An aspartate in a loop of the bacterial thiamine biosynthesis protein ThiS lies at the centre of this site, surrounded by all three CDRs of a nanobody. Every structure and outcome here reflects how a prediction model sees the interface, and none comes from an experiment.

Target sequence: MKILLNGVEKSFDFDSITIKDLTTLISIDRETIVAELNGEIVASEEFGNVTIKDGDKLELIRFVGGG

Starting nanobody: EVQLLESGGGLVQAGDSLRLSCAASGRNFYLLSVGWFRQAPGKEREFVAAISGIGGRTYYADSVKGRFTISRDNAKNTVYLQMNSLKPEDTAIYYCAARVSIGPDTIRRVDGYDYWGQGTQVTVSS

Computed backbone of the complex, before any changes:
Amino acid sequence: MKILLNGVEKSFDFDSITIKDLTTLISIDRETIVAELNGEIVASEEFGNVTIKDGDKLELIRFVGGG
Amino acid sequence: EVQLLESGGGLVQAGDSLRLSCAASGRNFYLLSVGWFRQAPGKEREFVAAISGIGGRTYYADSVKGRFTISRDNAKNTVYLQMNSLKPEDTAIYYCAARVSIGPDTIRRVDGYDYWGQGTQVTVSS
Repeated sequence: MKILLNGVEKSFDFDSITIKDLTTLISIDRETIVAELNGEIVASEEFGNVTIKDGDKLELIRFVGGG
Repeated sequence: EVQLLESGGGLVQAGDSLRLSCAASGRNFYLLSVGWFRQAPGKEREFVAAISGIGGRTYYADSVKGRFTISRDNAKNTVYLQMNSLKPEDTAIYYCAARVSIGPDTIRRVDGYDYWGQGTQVTVSS
């Protein structure tokens, strides 16, 4: 699988992955981000239900909470 | 840190079947790709089969397609290599190896793997 992740092409050994598993694979705290998949916003509670496939464009946008 | 332990090797006759196991330690095993490689005396270590962590995508060397099947059991942190219709040319030390599933297309290459087991001997007599 090849995707555009935050503007950079990334390659993976598999054909698809959920956003949740991707955040685990790259060690990102999913509680501090929103995702934009092919122009559509995905909230963190939906990360386990949304699948990324070959050719997708994914933007992971970190937001800072009060802390 | 990932530790790998192969088991299931032995001496068999041509035409027999054998199942190798690769037990892995560590967190998030389901994200690791696991490969089997083998090394016959006097030869370089060569790719046999691999299975990706996510989705279980399988890869095979042409020499083993149709005879060998790779599978994984994430609940047991284990990858299996079922070897059917064994031939004397399958005689080798079999190594399991693991990699994180991100990176260049090197799943078939020795240098694509970061963690290695100690190996298990498979000997196939004619």

Numbering runs sequentially along each chain, without an antibody scheme. Residues discussed here with numbers below 30 belong to the target, and those from 30 upward to the binder.

The central aspartate is Asp13. It initially forms a salt bridge with the binder's Arg99 and a hydrogen bond with Ser33, while its backbone bonds to Tyr59 and Ser101. On one side lie the target's strand residues Ser11 and Phe12. The loop continues through Phe14, Asp15 and Ile17 to a helical stretch carrying Asp21, Thr24, Leu25 and Ile26. Each candidate is made from, and compared with, the working design, meaning the best so far.

## Candidate 1

With p.Ile54Val in CDR2 and p.Val100Thr and p.Gly103Leu in CDR3, the modelled interaction gets weaker. Originally, Ile54 rests against the target's Phe14, Ile17 and Asp21, Val100 meets Leu25, and the Gly103 backbone bonds to Ser11. The mutant has no reliable placement. Reduced hydrophobic contact or new bulk at 103 could be responsible, and none of the mutations is kept.

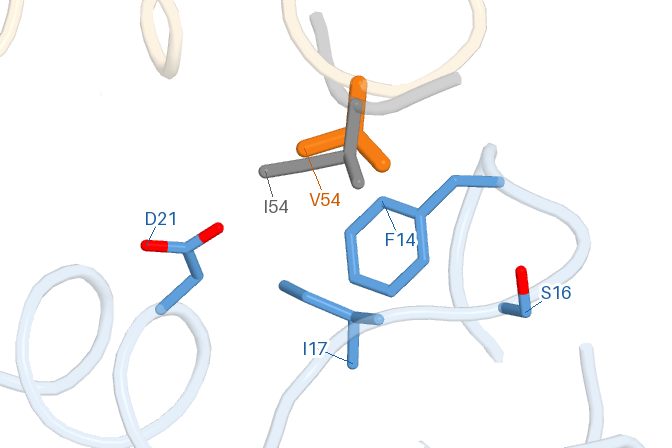
Binder mutation p.Ile54Val beside Phe14, Ser16, Ile17 and Asp21, with the old side chain gray, the new one orange and target residues blue. Dashes in these pictures mark polar contacts in a single prediction; some don't hold up in repeat predictions, and the text doesn't count them.

## Candidate 2

The CDR1 mutation p.Ser33Asp makes a far poorer predicted binder. Ser33 hydrogen-bonds to the target's Asp13, and with aspartate in its place the model cannot settle on a complex. Exchanging a hydroxyl donor for a carboxylate probably removes that bond and brings like charges together. Serine stays.

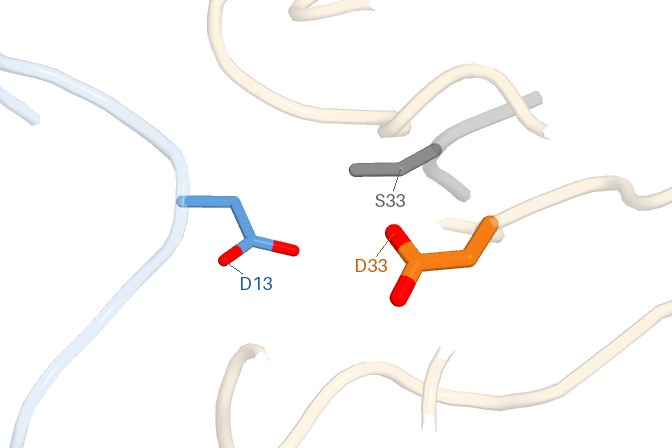
Binder mutation p.Ser33Asp with target Asp13.

## Candidate 3

When p.Ser33Asp is paired with p.Ile107Arg in CDR3, the modelled interface deteriorates sharply. Both original residues contact the target's Asp13, and the mutant's position is again uncertain. Arginine could in principle offset the added negative charge, but no rescue appears, and both mutations are dropped.

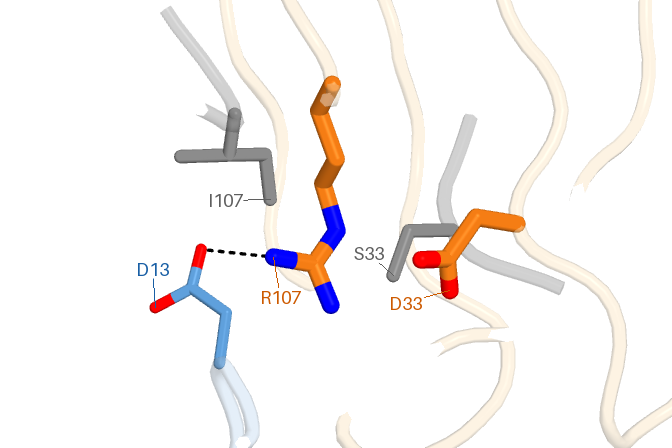
Binder mutations p.Ile107Arg and p.Ser33Asp around target Asp13.

## Candidate 4

Carrying p.Val100Arg in CDR3, the nanobody is predicted to bind more tightly. Valine offers only nonpolar contact with the target's Leu25. Arginine keeps that contact and adds a hydrogen bond to the Leu25 backbone, which suggests that a long side chain with a donor at its tip suits this part of the helix. Although Ile54 loses touch with Asp21, this becomes the working design.

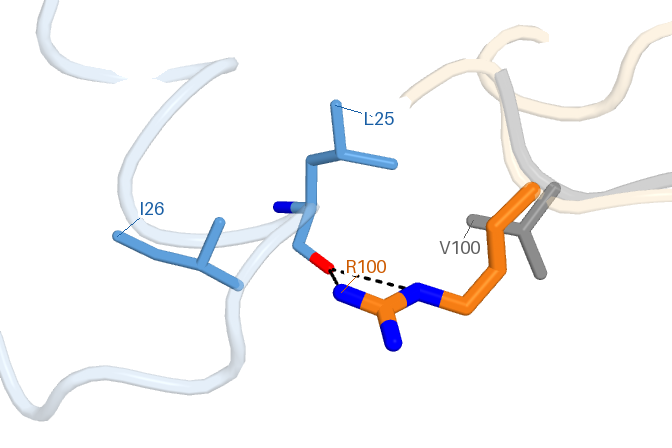
Binder mutation p.Val100Arg next to target Leu25 and Ile26.

## Candidate 5

The modelled interaction gets much weaker with p.Gly103Asp in CDR3. Gly103 makes a backbone-to-backbone hydrogen bond with the target's Ser11, whereas the mutant cannot be placed with confidence. The loop in its present form may depend on glycine's flexibility, though the contacts do not establish this. Glycine is retained.

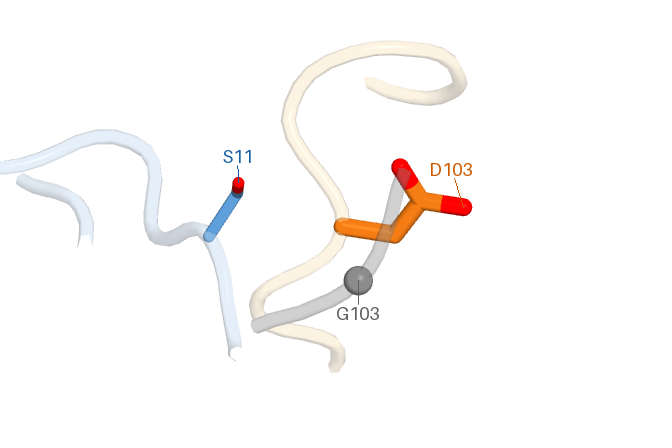
Binder mutation p.Gly103Asp beside target Ser11.

## Candidate 6

Combining p.Ser52Thr in CDR2 with p.Ser101Pro in CDR3 improves the modelled interface. Thr52 lies against the target's Asp13, as serine did. Pro101 preserves the contacts with Asp13 and Phe14 and the backbone bond to Asp13, for which its carbonyl remains available, and it also reaches Leu25. Ile54 regains Asp21. The proline ring may add nonpolar surface and steady the loop, but neither mutation is tested alone. Both are carried forward.

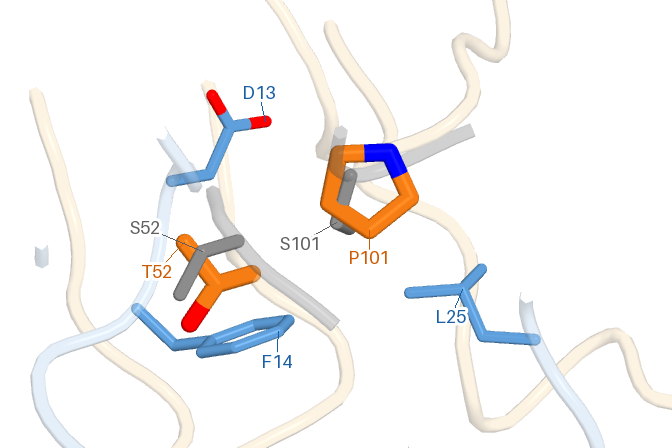
Binder mutations p.Ser101Pro and p.Ser52Thr with target Asp13, Phe14 and Leu25.

## Candidate 7

Together, p.Tyr30Gln in CDR1, p.Ile54Tyr and p.Arg100Leu give much weaker predicted binding. Tyr30's hydrogen bond to the target's Asp21 disappears, and glutamine finds no lasting partner. Tyr54 keeps isoleucine's contacts and bonds to Asp21 itself. Leu100, unable to donate a side-chain hydrogen bond to the Leu25 backbone, only grazes Asp13 and Leu25. The new bond apparently cannot offset the losses, and the set is discarded.

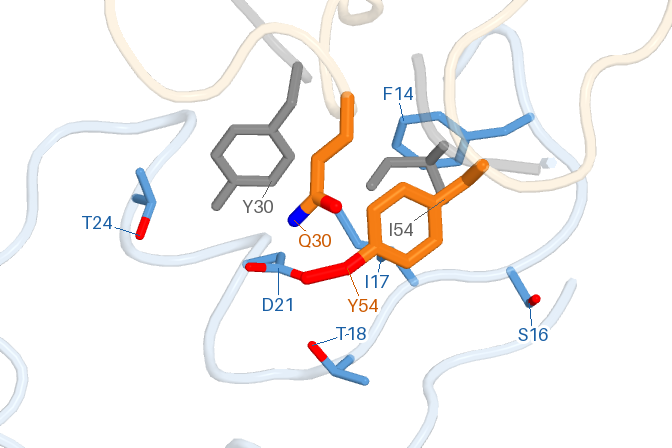
Binder mutations p.Ile54Tyr and p.Tyr30Gln near target Phe14, Ser16, Ile17, Thr18, Asp21 and Thr24.

## Candidate 8

A far poorer predicted binder results from p.Tyr30Arg, p.Ser33Asn and p.Arg100Lys. The original residues hydrogen-bond to the target's Asp21, Asp13 and Leu25 backbone, respectively. All the replacements can donate hydrogen bonds too, yet no dependable complex emerges. Reach and geometry may matter as much as polarity. The working design is unchanged.

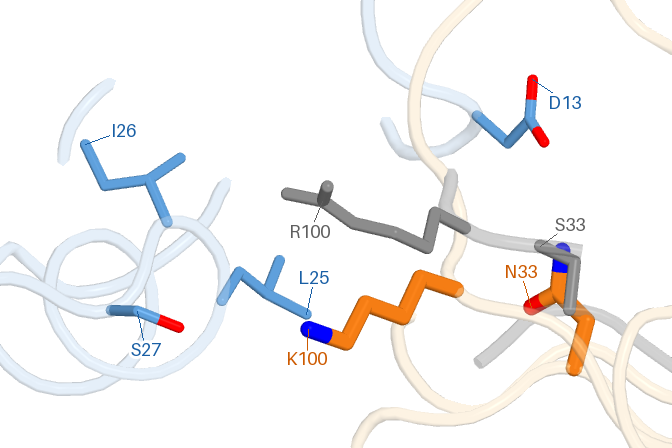
Binder mutations p.Arg100Lys and p.Ser33Asn with target Asp13, Leu25, Ile26 and Ser27.

## Candidate 9

With p.Leu31Met in CDR1 and p.Pro101Thr, the modelled interface deteriorates greatly. Leu31 covers Asp21, Thr24 and Leu25 on the target's helix, while Pro101 spans Asp13, Phe14 and Leu25. The mutant's docking is unresolved. Both replacements are more flexible and might loosen the fit around Leu25. Neither is adopted.

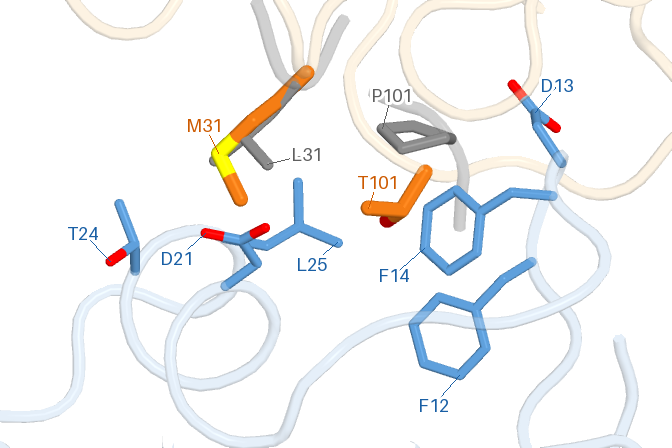
Binder mutations p.Pro101Thr and p.Leu31Met among target Phe12, Asp13, Phe14, Asp21, Thr24 and Leu25.

## Candidate 10

The combination of p.Tyr30Ile, p.Ile102Val in CDR3 and p.Gly103Asp is predicted to bind much more weakly. Ile30 has no steady hold on the target, so the bond to Asp21 is gone, and Ile54 slips from Asp21 too. The shorter Val102 keeps Phe12 but loses Leu25. Asp103 preserves the backbone bond to Ser11, and neighbouring Pro104 gains contact with Ser11 and Phe12. Thinner coverage of the helix may explain the decline. All the mutations are dropped.

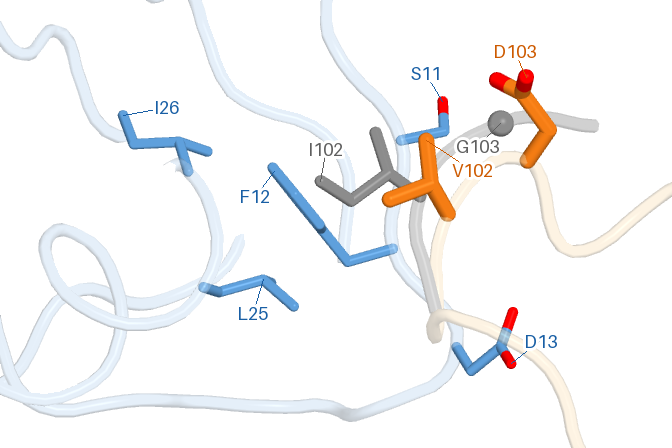
Binder mutations p.Ile102Val and p.Gly103Asp with target Ser11, Phe12, Asp13, Leu25 and Ile26.

## Candidate 11

Introducing p.Leu31Gly, p.Ile54Val and p.Ile102Met weakens the modelled interaction. Without a side chain, position 31 gives up the target's Asp21 and Thr24 and hardly meets Leu25. Val54 holds Phe14 and Ile17 but not Asp21, and Met102 keeps Phe12 while trading Leu25 for Ile26. The gap at 31 is a plausible cause, though it is not isolated. The working design stands.

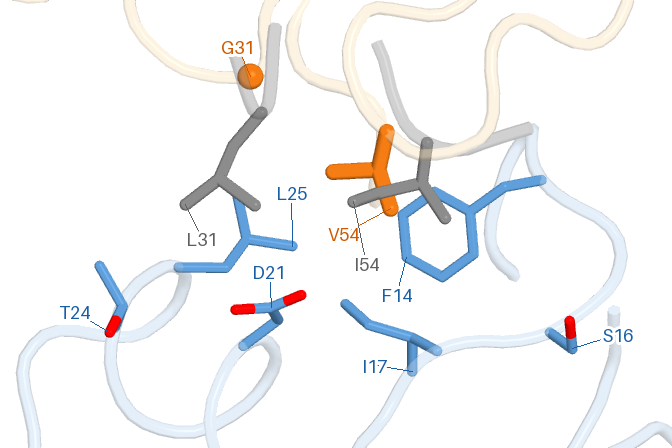
Binder mutations p.Ile54Val and p.Leu31Gly beside target Phe14, Ser16, Ile17, Asp21, Thr24 and Leu25.

## Candidate 12

The pair p.Leu31Thr and p.Arg57Tyr, the latter in CDR2, yields a much poorer predicted binder. Threonine, smaller and more polar than leucine, only brushes the target's Thr24 and Leu25. Tyr57 lies against Phe14 and Asp15 but cannot reproduce arginine's salt bridge to Asp15, and Ile54 loses Asp21. Both lost packing and lost charge pairing could contribute, and the pair is set aside.

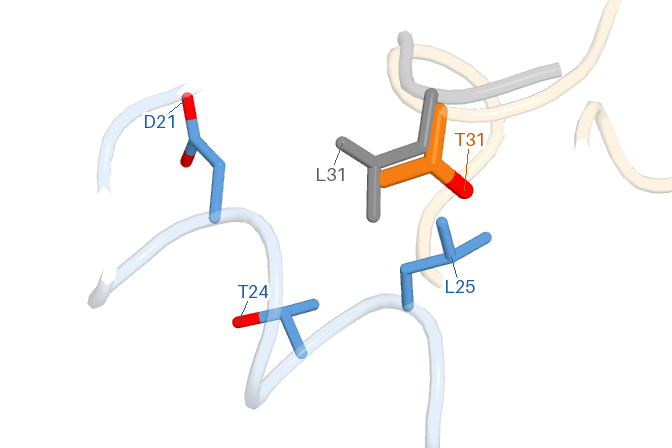
Binder mutation p.Leu31Thr facing target Asp21, Thr24 and Leu25.

## Candidate 13

On its own, p.Ser33Tyr makes the modelled interface deteriorate severely. Tyrosine has a hydroxyl, like the serine that bonds to the target's Asp13, but carries it at the far end of a large ring. The model finds no convincing arrangement, suggesting that this position has room only for a small donor. Ser33 remains.

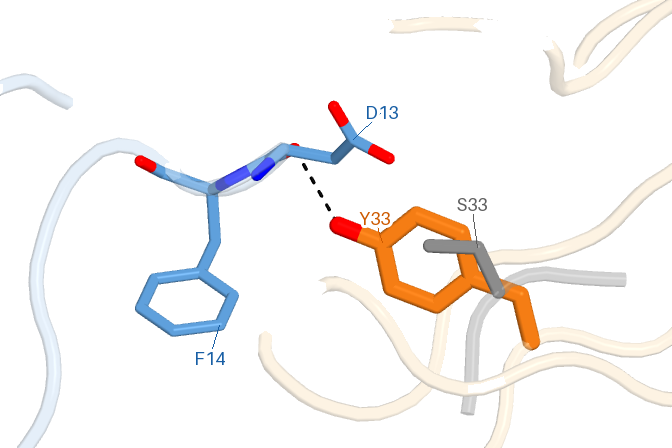
Binder mutation p.Ser33Tyr near target Asp13 and Phe14.

## Candidate 14

With p.Leu31Phe, p.Thr52Ser and p.Gly103Asp, the modelled interaction gets stronger. Phe31 covers the target's Asp21, Thr24 and Leu25, as leucine did, but with a broader surface. The restored Ser52 touches Phe14 as well as Asp13. Asp103 maintains the backbone bond to Ser11, and Pro104 settles against Ser11 and Phe12. Meanwhile Ile54 loses Asp21 and Ile102 loses Leu25.

All the mutations enter the working design, with no way to credit one alone. Asp103 also appears in the much poorer candidates 5 and 10, so its effect seems to depend on the surrounding sequence.

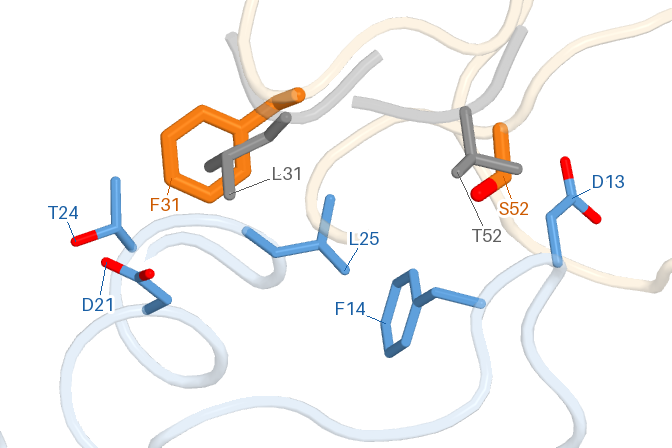
Binder mutations p.Leu31Phe and p.Thr52Ser with target Asp13, Phe14, Asp21, Thr24 and Leu25.

## Candidate 15

Predicted binding is about the same after p.Tyr30Phe. Removing the hydroxyl removes the hydrogen bond to the target's Asp21, leaving only a glancing contact. That bond therefore seems to add little here. The ring might matter more, although the earlier nonaromatic replacements all came with other mutations. Tyr30 is kept.

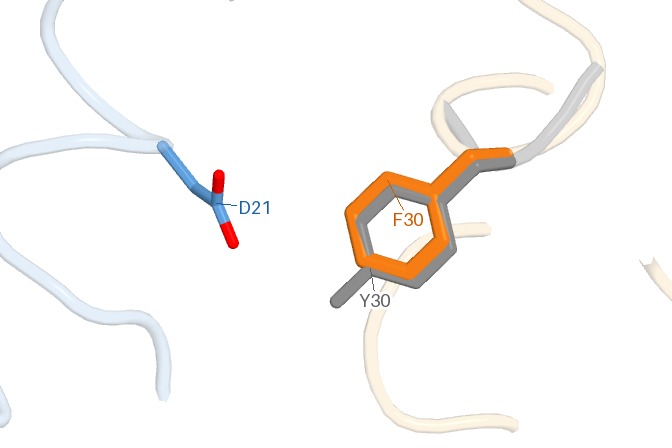
Binder mutation p.Tyr30Phe beside target Asp21.

## Candidate 16

The nanobody is predicted to bind far more weakly with p.Ser33Gly, p.Arg57Lys and the CDR3 mutation p.Arg99Tyr. Before the change, Ser33 and Arg99 engage the target's Asp13 and Arg57 pairs with Asp15. Afterwards, no trustworthy pose is found. Lysine retains a positive charge, but glycine and tyrosine remove a donor and a counter-charge from Asp13, which is the likelier problem. None is carried forward.

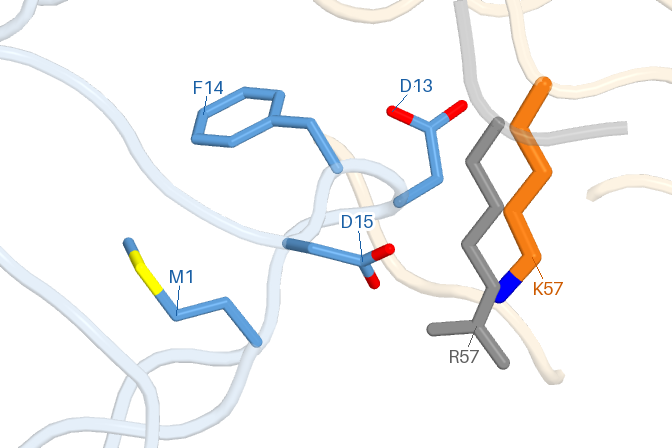
Binder mutation p.Arg57Lys with target Met1, Asp13, Phe14 and Asp15.

## Candidate 17

Applying p.Ser52Val, p.Arg100Glu and p.Ile107Tyr leaves a far poorer predicted binder. Val52 still meets the target's Asp13 and Phe14, but Glu100 loses the bond to the Leu25 backbone and Tyr107 loses Asp13, with neither finding another stable contact. The Tyr59 bond to Asp13, the Pro101 packing against Asp13 and the Asp103 bond to Ser11 also vanish, suggesting a wider shift. Glutamate is a poor match for backbone carbonyls on an acidic surface, though it may not be the sole cause. The set is rejected.

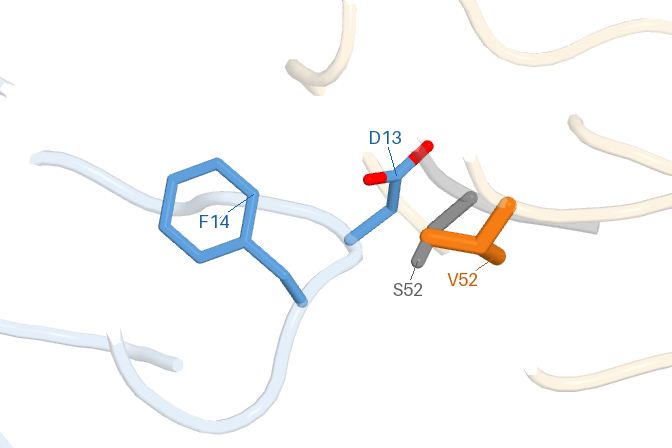
Binder mutation p.Ser52Val against target Asp13 and Phe14.

## Candidate 18

The modelled interface deteriorates with p.Asp103Thr. Both residues form the same backbone hydrogen bond with the target's Ser11, so the contacts do not account for the difference. An effect of threonine's branched side chain on loop shape is one possibility. Asp103 stays.

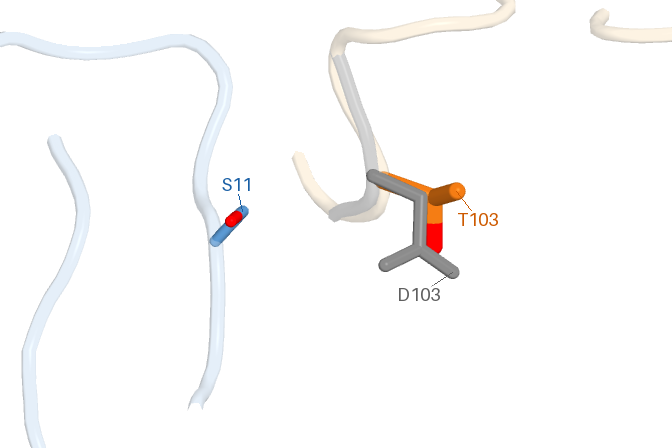
Binder mutation p.Asp103Thr beside target Ser11.

## Candidate 19

The CDR2 mutation p.Tyr59Phe leaves the modelled interaction essentially unchanged. Tyrosine bonds to the backbone of the target's Asp13, whereas phenylalanine only skims that residue. This hydroxyl, like the one at 30, appears dispensable when removed alone. The working design keeps Tyr59.

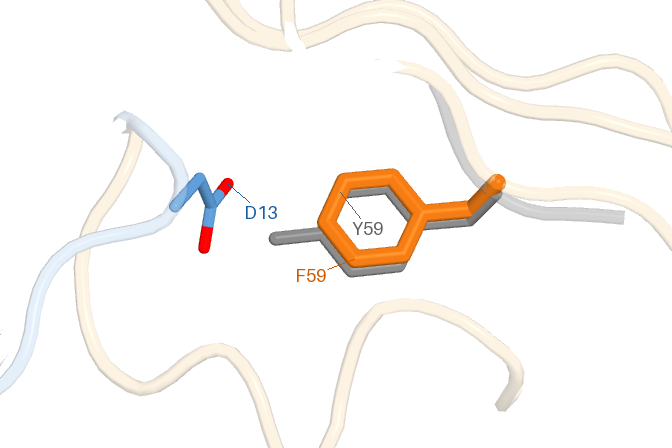
Binder mutation p.Tyr59Phe near target Asp13.

## The resulting design

Candidate 14 is the best overall. It carries p.Leu31Phe, p.Val100Arg, p.Ser101Pro and p.Gly103Asp, with position 52 back at serine. It is a far better predicted binder than the starting nanobody, although confidence in its modelled interface is only moderate.

Final sequence: EVQLLESGGGLVQAGDSLRLSCAASGRNFYFLSVGWFRQAPGKEREFVAAISGIGGRTYYADSVKGRFTISRDNAKNTVYLQMNSLKPEDTAIYYCAARRPIDPDTIRRVDGYDYWGQGTQVTVSS

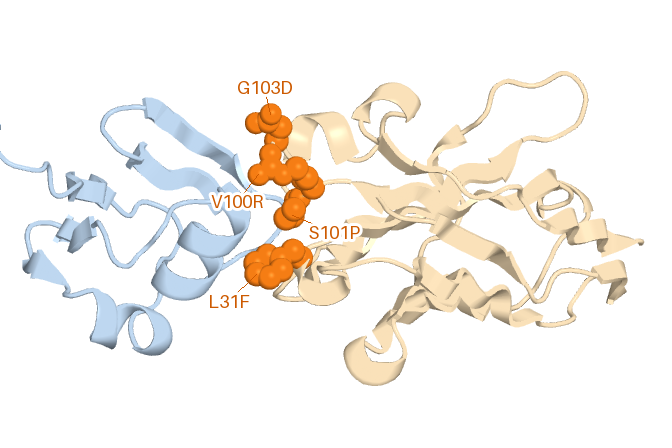
The final complex, with the target pale blue, the binder pale orange and side chains that differ from the start shown as orange spheres.

## What ThiS wants from a binder

Around the target's acidic loop, the predictions favor a small hydroxyl at binder position 33 and arginines at 99 and 57, paired with Asp13 and Asp15. The evidence is most direct for Ser33, since the arginines are changed only in combination. Ser52, Ile54 and Ile107 provide the surrounding packing.

At the helix, they favor a large hydrophobic residue at 31, arginine at 100 to reach the Leu25 backbone, and proline at 101 spanning Phe14 and Leu25. Along the strand, Ile102 and Pro104 cover Phe12, and position 103 bonds through its backbone to Ser11. Aspartate there is favored only in the company of the other final residues. Positions 30 and 59 each accept tyrosine or phenylalanine.

The predictions argue against acidic or bulky side chains at 33 and, less directly, against shrinking 31, replacing Arg100 or removing the positive charges that face the acidic loop.